The target is a putative pre-16S rRNA nuclease from a Gammaproteobacteria bacterium, possibly a single domain of the protein. Its site is a largely hydrophobic stretch of strands and loops, bordered by helices that carry charged residues.

Target sequence: MSVNVFIGFDFGTKKIGVAIAQTITNTATPMPAIKMINGQPKWNDLDEIISDFKPQKAIIGIPDSENKQTKKLITKIKIFSSALEKKYTIPTILINEGFSTQMAKQELKDKRQSGVLKNRIKKGQTDSTAAKIILEQWLKLNDIES

The starting design is an 86-residue minibinder that meets this site with its first and third helices: QDEEEIYRQMLLNMEEVIKKAQKELKKGGLNLKAFKKFKKAYKKFLKIFKKLEEDDDDDDDEEEELEEKMRKLYRRMYKLLFKLYQ

Modelled complex:
């Protein structure tokens, strides 16, 4: 019975949302977002997070859209994914965030209507909220049977 | 404000870990020494979080120092997760 740690990313051109998860409770927690400077993440900040948490895999949201604007973003996401794999020697997984993110947002909306959990859900918004949602959706889809 | 919500979710996440570990303590197989250290780190984190939550006129340098302490405690709790079941 081993503990696994995973990191999630919501890539953006101005900042990257970050979340960390562990398999004891199968839940994700947002981390402070990482700034983008001249098209590059602040690698020193990423180095620190990877060193401290030692995640086994990185899960990266990718838009499920075919328009011209998202094609450029998808290319940048794939470059970021490759850079993570090369620099940290960890597998990366690209996950479509559109449908899964919408389902997770609907699930949070439903919990907001239920009283006590409603207060926690109302305070759940951060710059890294999408990264948390992406990572939790990946955890659910990959039901870690260990 | 965005930072406060991050630390609130860290706090809640670690509280859920404690609840799960407490149930498993009765069944055995839990490293009690690591669990005591984990709870101690959680209590320190909670104390700092409450201090930041109450203070309206924080010195920016003092607030950053306290937030760095919370981040270090959270990383320590994650390292202790590895030890809980060994």
């Amino acid at each position: 019975m081993s503990v696994n740690v995973f990191i999630g990313f919501d890539f953006g051109t101005k900042k990257i949302g970050v979340a960390i998860a562990q398999t004891i409770t199968n839940t994700a927690t947002p981390m402070p977002a990482i700034k983008m400077i001249n098209g590059q993440p602040k690698w020193n900040d990423l180095d620190e997070i990877i060193s401290d948490f030692k995640p086994q895999k990185a899960i990266i949201g990718i838009p499920d859209s075919e328009n011209k604007q998202t094609k450029k973003l998808i290319t940048k996401i794939k470059i970021f994914s490759s850079a993570l794999e090369k620099k940290y020697t960890i597998p990366t997984i690209l996950i479509n965030e559109g449908f899964s993110t919408q389902m997770a947002k609907q699930e949070l909306k439903d919990k907001r209507q239920s009283g006590v959990l409603k207060n926690r859900i109302k305070k759940g918004q951060t710059d890294s909220t999408a990264a948390k949602i992406i990572l939790e959706q990946w955890l659910k889809l990959n039901d870690i049977e260990s | 404000q965005d930072e406060e919500e991050i630390y609130r979710q860290m706090l809640l996440n670690m509280e859920e870990v404690i609840k799960k570990a407490q149930k498993e303590l009765k069944k055995g197989g839990l490293n009690l020494k690591a669990f005591k250290k984990f709870k101690k780190a959680y209590k320190k984190f909670l104390k700092i979080f409450k201090k930041l939550e109450e203070d309206d006129d924080d010195d920016d340098d003092e607030e950053e120092e306290l937030e760095e302490k919370m981040r270090k405690l959270y990383r320590r709790m994650y390292k202790l997760l590895f030890k809980l079941y060994q």

All structures and binding effects described here are inferred by computation, and none is measured. Mutations always refer to the binder, and the residues they contact belong to the target.

The first variant combines p.Ile6Pro, p.Arg8Phe and p.Val17Arg in helix 1. Ile6 rests on target Pro30, Met31, Pro32 and Thr126, Arg8 lies against Lys123, and Val17 grazes the region around Ile24. The variant looks like a far worse predicted binder than the starting design, and no reliable pose emerges. Proline may disrupt the helix, although its effect is not isolated.

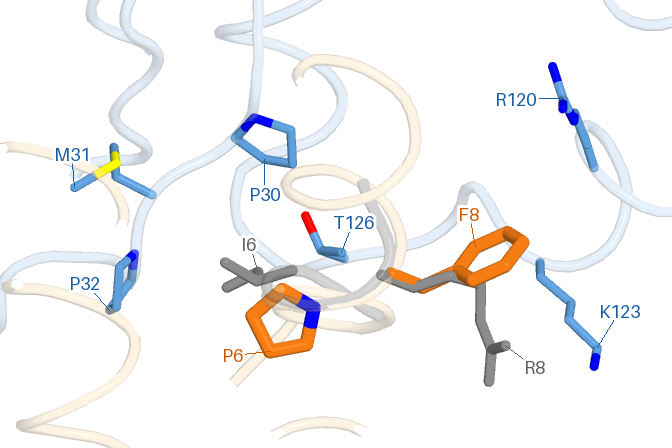
Mutations p.Ile6Pro and p.Arg8Phe are overlaid on the earlier pose, with old side chains gray, new ones orange, and target residues, including Pro30, Pro32 and Lys123, blue. Only one of the repeated predictions is pictured each time, with dashes for its possible hydrogen bonds; the text counts only contacts that most of the models share.

In helix 3, p.Tyr74Glu is paired with p.Leu84Ile. Tyr74 hydrogen-bonds to target Thr29 and leans on Phe53, while Leu84 only brushes Ile24. This binder is predicted to engage the target far less tightly than the starting design. It cannot be placed with confidence, perhaps because a carboxylate is costly to bury beside target Phe53.

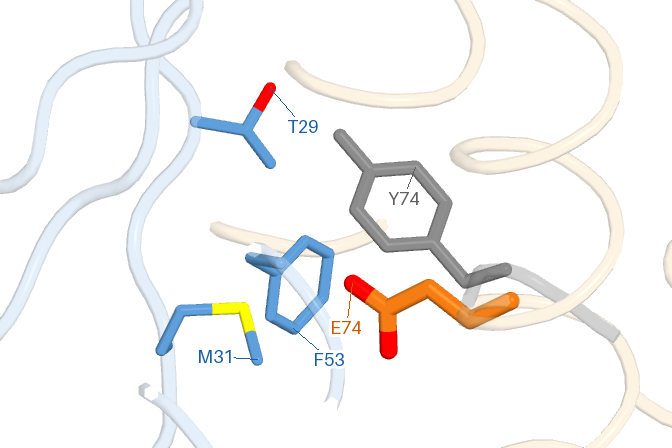
Mutation p.Tyr74Glu is overlaid on the earlier pose beside target Thr29, Met31 and Phe53.

Mutations p.Arg75His and p.Phe82Arg replace an arginine salt-bridged to target Asp52 and a phenylalanine that scarcely reaches Val3. The computed result is an improvement on the starting design, and both are carried forward. His75 hydrogen-bonds to the backbone of target Asp52, while Arg82 lies against Val5 and bonds to the backbone of Phe53 and Lys54. Giving an underused position polar partners plausibly helps, but either mutation could contribute.

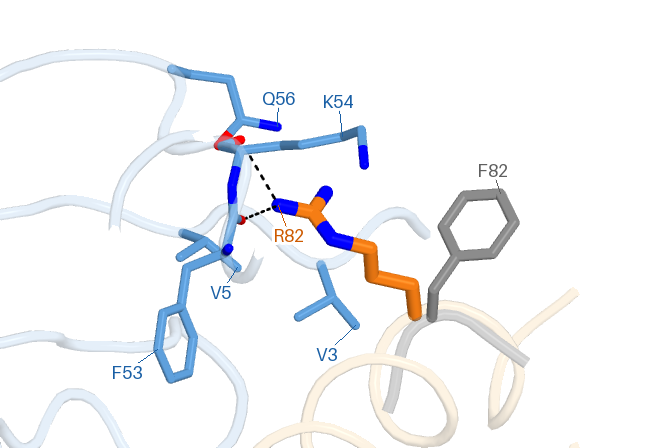
Mutation p.Phe82Arg is shown with target Val3, Val5, Phe53 and Lys54.

The next variant carries p.Asn13Ala, at a helix 1 residue hydrogen-bonded to target Thr27 and Thr29, and p.Arg82His, at the arginine just described. Calculations indicate that the pair disfavors complex formation relative to the best design so far. Both new side chains make only glancing contact, suggesting that alanine lacks the polar group, and histidine the reach, to keep the earlier bonds.

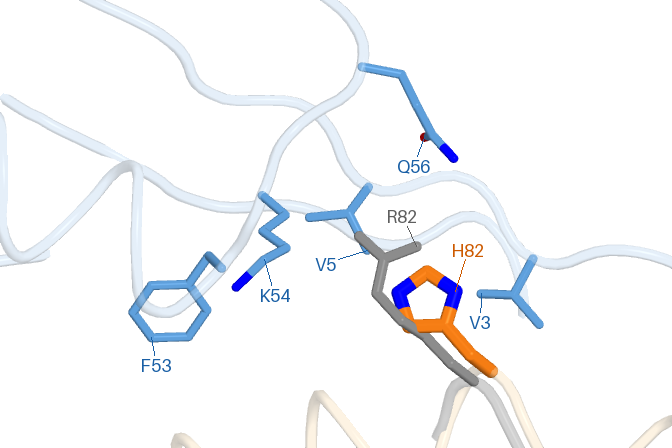
Mutation p.Arg82His is shown with target Val5, Phe53, Lys54 and Gln56.

Along helix 1, p.Gln9Leu, p.Glu16Asn and p.Lys20Glu come together. Gln9 touches target Pro30, Glu16 skims Thr25 and Thr27, and Lys20 hydrogen-bonds to the Ile24 backbone. In the model, this looks like a worse binder than the best design so far. The pose shifts, and although Leu9 adds contact with target Lys132, Glu20 loses the backbone bond, probably because glutamate cannot replace lysine as a donor.

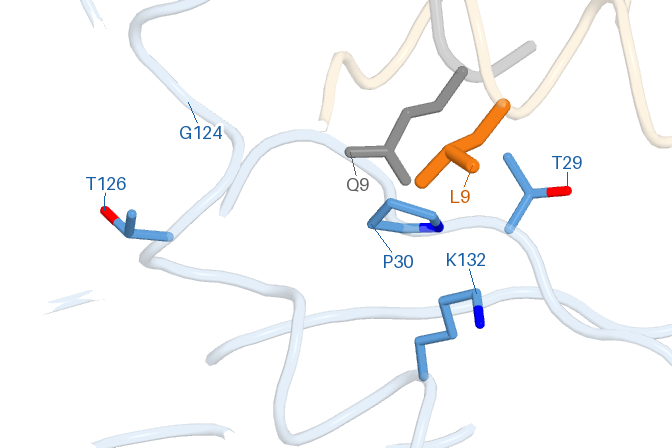
Mutation p.Gln9Leu is shown with target Pro30 and Lys132.

Mutations p.Met10Phe, p.Val17His and p.Arg82Val span both helices. Met10 covers target Thr29 and Met31, Val17 now rests on Ile24, and Arg82 bonds to the Phe53 and Lys54 backbone. This binder is expected to hold the target much less tightly than the best design so far. In a shifted pose, His17 bonds to the target Ile24 backbone, but Phe10 finds no stable contact and Val82 offers only packing. The losses apparently outweigh the gains.

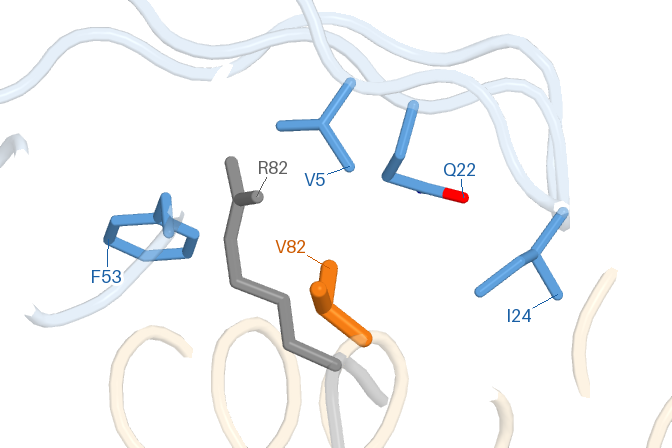
Mutation p.Arg82Val is shown near target Val5, Gln22 and Phe53, with the old binder overlaid on the new pose.

With p.Ile6Lys and p.Tyr85Ile, the residues replaced sit on the target's Pro30 to Pro32 patch and on Ile24, respectively. The prediction is a large regression from the best design so far. The binder shifts, Lys6 hardly meets the patch, and Ile85 contacts target Met1 instead. A charged side chain seems poorly matched to this nonpolar patch.

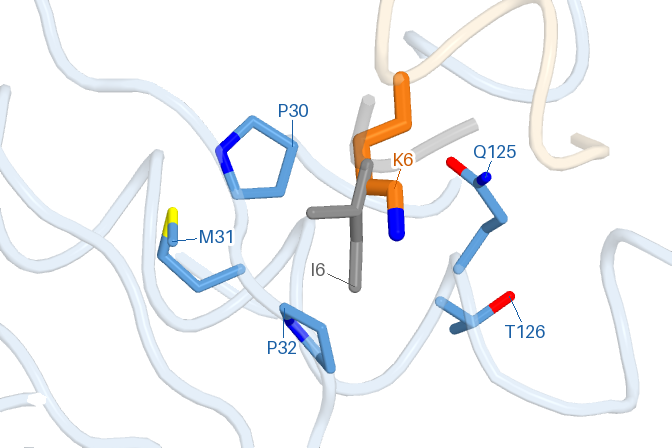
Mutation p.Ile6Lys is shown with target Pro30, Met31, Pro32 and Gln125.

Mutation p.Ile6Glu alters the same isoleucine, while p.Asn13Lys replaces the partner of target Thr27 and Thr29. By calculation, they strongly disfavor the complex compared with the best design so far. No dependable pose is found, so the likely cause, charge placed at two neutral contacts, remains an inference.

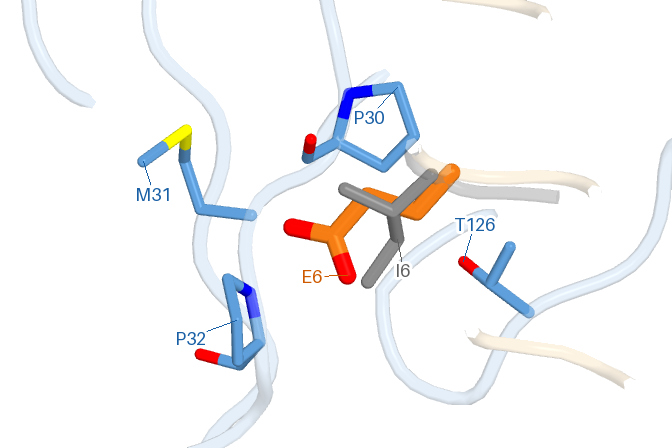
Mutation p.Ile6Glu is overlaid on the earlier pose near target Pro30, Met31 and Pro32.

Another variant joins p.Val17Met, p.Tyr74Leu and p.Tyr78Thr. Val17 contacts target Ile24, Tyr74 meets Thr29 and Phe53, and Tyr78 spreads across Val5, Ile20, Ala21, Gln22 and Phe53. It looks like a much poorer predicted binder than the best design so far. Its placement is uncertain, and removing both rings may leave the surface around target Phe53 underfilled.

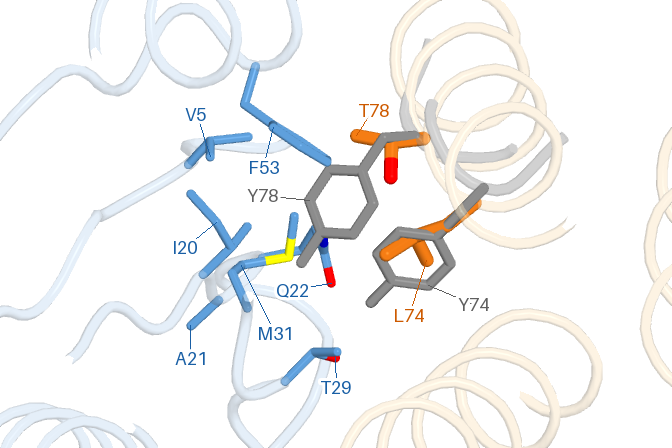
Mutations p.Tyr78Thr and p.Tyr74Leu are shown with target Val5, Ile20, Thr29 and Phe53.

Mutations p.Glu5Ile, p.Ile6Val and p.Leu81Met follow. Glu5 touches target Lys123 and Thr126 and bonds to the Gly124 backbone, Ile6 covers the proline patch, and Leu81 meets Gln22 and Ile24. Modelled binding is far weaker than for the best design so far. Met81 keeps the same partners, but Ile5 contacts only target Ile121 and Val6 only Pro30. The lost bond and reduced packing could both matter.

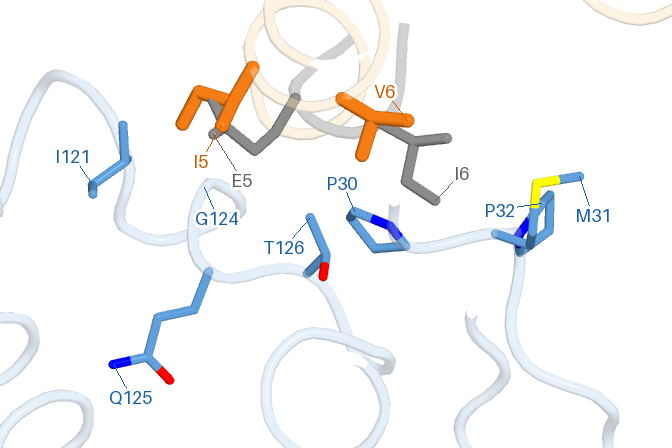
Mutations p.Ile6Val and p.Glu5Ile are shown with target Pro30, Pro32, Ile121 and Gly124.

The combination of p.Gln9Glu, p.His75Arg and p.Leu81Phe alters contacts with target Pro30, with Asp52, and with Gln22 and Ile24, respectively. The computed outcome is a steep decline from the best design so far. Glu9 and Arg75 form salt bridges with target Lys132 and Asp52, yet binder Asp2 and Asn13 lose hydrogen bonds to Asp127 and Thr29. These contacts do not readily explain so large a drop.

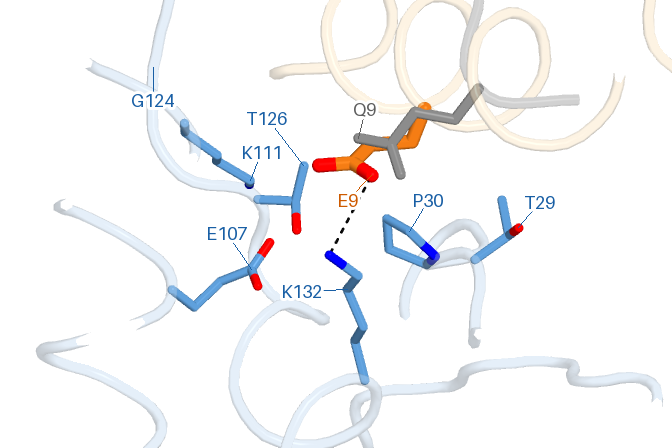
Mutation p.Gln9Glu is shown with target Pro30, Glu107 and Lys132.

Mutations p.Lys20Phe and p.Leu81Arg both replace neighbors of target Ile24, the lysine bonded to its backbone and the leucine packed against it. Calculations indicate that complex formation is much less favorable than with the best design so far. No trustworthy pose results, possibly because a donor is removed while a charge arrives beside a hydrophobic residue.

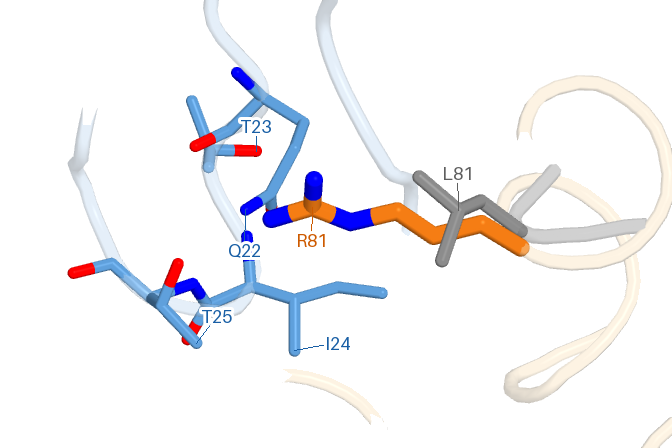
Mutation p.Leu81Arg is overlaid on the earlier pose beside target Gln22 and Ile24.

The p.Asn13His and p.Tyr85Phe variant changes the asparagine bonded to target Thr27 and Thr29 and the tyrosine resting on Ile24. It appears, by prediction, a far worse binder than the best design so far. Phe85 retains target Ile24 and adds Met1, whereas His13 trades the threonines for Gln22. A compact amide probably fits the threonine pair better than a ring does.

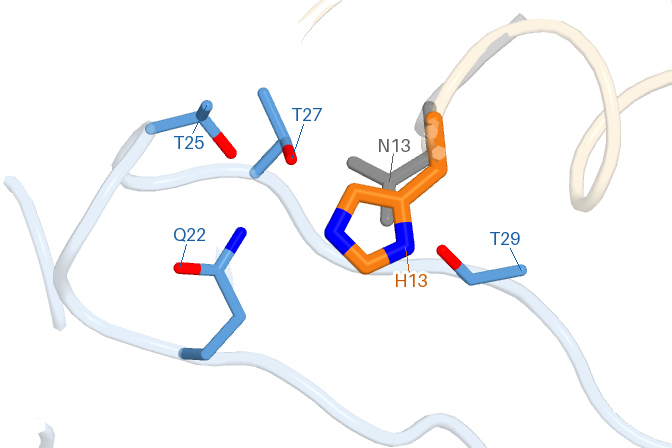
Mutation p.Asn13His is shown with target Gln22, Thr27 and Thr29.

Mutations p.Glu5Phe, p.Met10Leu and p.Glu16Asp affect, in turn, the bond to target Gly124, the packing on Thr29 and Met31, and faint contacts with Thr25 and Thr27. This binder is predicted to engage far less tightly than the best design so far. Phe5 moves to target Pro30, Leu10 merely grazes Thr29, and Asp16 remains peripheral. As with phenylalanine, leucine at position 10 may lack methionine's flexible reach.

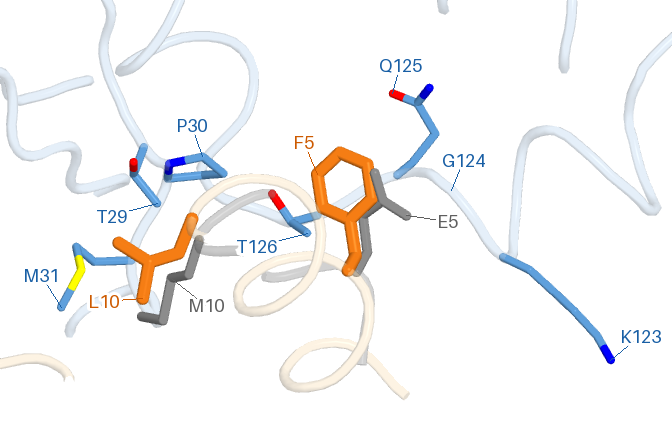
Mutations p.Glu5Phe and p.Met10Leu are shown with target Thr29, Pro30, Met31 and Gly124.

Next come p.Arg71Asn, p.Tyr74Phe and p.Gln86Pro. Of the old residues, only Tyr74 has steady contacts, with target Thr29 and Phe53. The prediction is an improvement on the best design so far, and all three are kept. Phe74 gives up the hydrogen bond but nestles among target Ile20, Thr29, Met31 and Phe53, while Asn71 brushes Pro32 and Pro86 makes no lasting contact. Binder Gln9 also gains a hydrogen bond to target Lys132. Fuller nonpolar packing at position 74 is a plausible cause, though no variant isolates it.

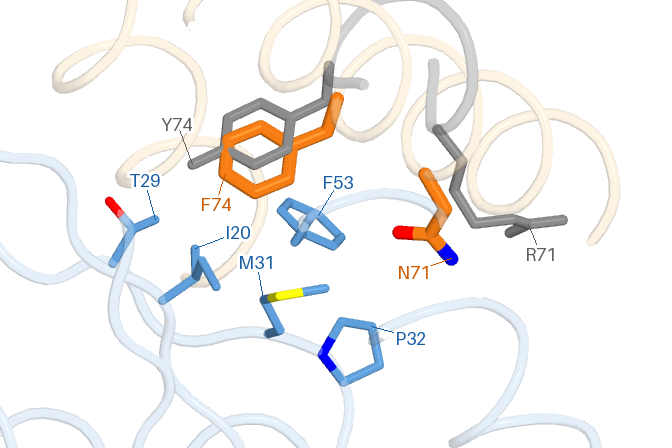
Mutations p.Tyr74Phe and p.Arg71Asn are shown with target Ile20, Met31, Pro32 and Phe53.

On this background, p.Asp2Glu and p.Lys20Tyr replace an aspartate touching target Lys123 and the lysine bonded to Ile24. Calculations find the pair about neutral toward complex formation, and the best design so far stands. Glu2 skims target Arg120, and Tyr20 rests on Ile24 without the hydrogen bond, which therefore seems dispensable here.

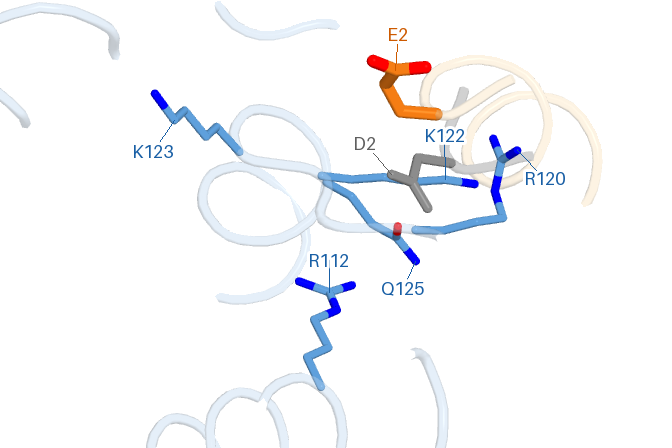
Mutation p.Asp2Glu is shown with target Arg120, Lys122 and Lys123.

Mutation p.Asp2Glu also appears with p.Glu16Asp, changing the contact with target Lys123 and the faint ones with Thr25 and Thr27. The variant looks like neither a better nor a worse predicted binder than the best design so far, and is not adopted. Glu2 meets target Lys122 and Gln125, and Asp16 grazes Thr25, suggesting that these edge positions tolerate changes that preserve charge.

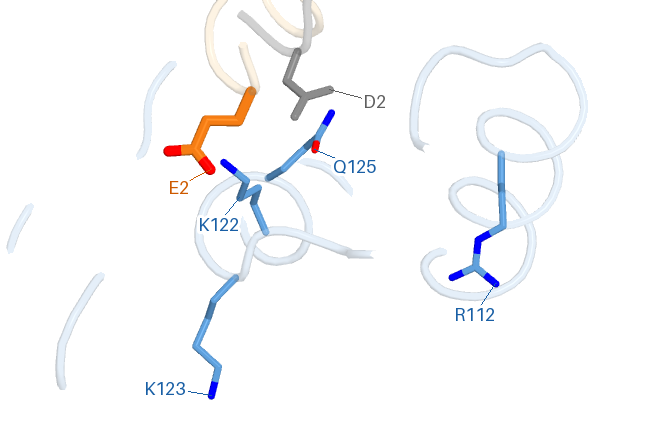
Mutation p.Asp2Glu is shown with target Lys122, Lys123 and Gln125.

The best design overall carries p.Arg71Asn, p.Tyr74Phe, p.Arg75His, p.Phe82Arg and p.Gln86Pro. Its interface is confidently modelled, and it is predicted to bind better than the starting design.

Final sequence: QDEEEIYRQMLLNMEEVIKKAQKELKKGGLNLKAFKKFKKAYKKFLKIFKKLEEDDDDDDDEEEELEEKMNKLFHRMYKLLRKLYP

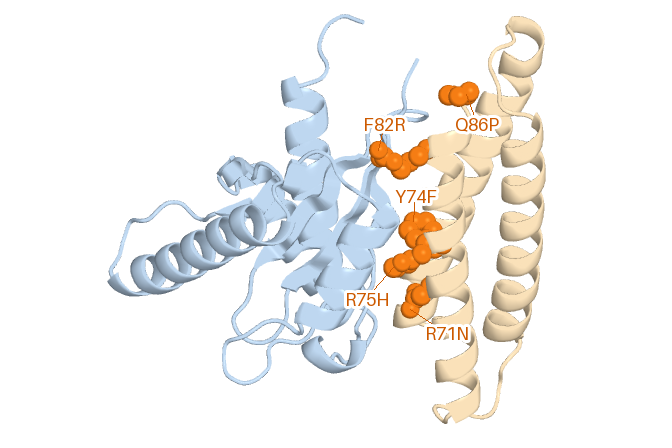
The final complex is shown with the target pale blue, the binder pale orange, and side chains that differ from the start as orange spheres.

Because every variant changes several residues, preferences at single positions remain inferences. In helix 3, the predictions favor aromatic rings, Phe74 and Tyr78, over target Ile20 and Phe53. Polar residues line that patch, with binder His75 and Lys79 engaging target Asp52 and the long donor Arg82 reaching the Lys54 backbone. In helix 1, they favor hydrophobic Ile6 and flexible Met10 along target Thr29 to Pro32, and neutral amides nearby: Gln9 for target Lys132 and Asn13 for Thr27 and Thr29. Binder Val17, Leu81 and Tyr85 supply nonpolar surface around target Ile24.

The predictions disfavor variants that put charge at binder positions 6, 74 or 81, introduce proline at 6, remove the rings at 74 and 78, shorten Arg82, or replace Glu5, Gln9, Met10 or Asn13. Overall, they favor close nonpolar packing edged by well-placed hydrogen bonds, and added salt bridges do not guarantee a gain.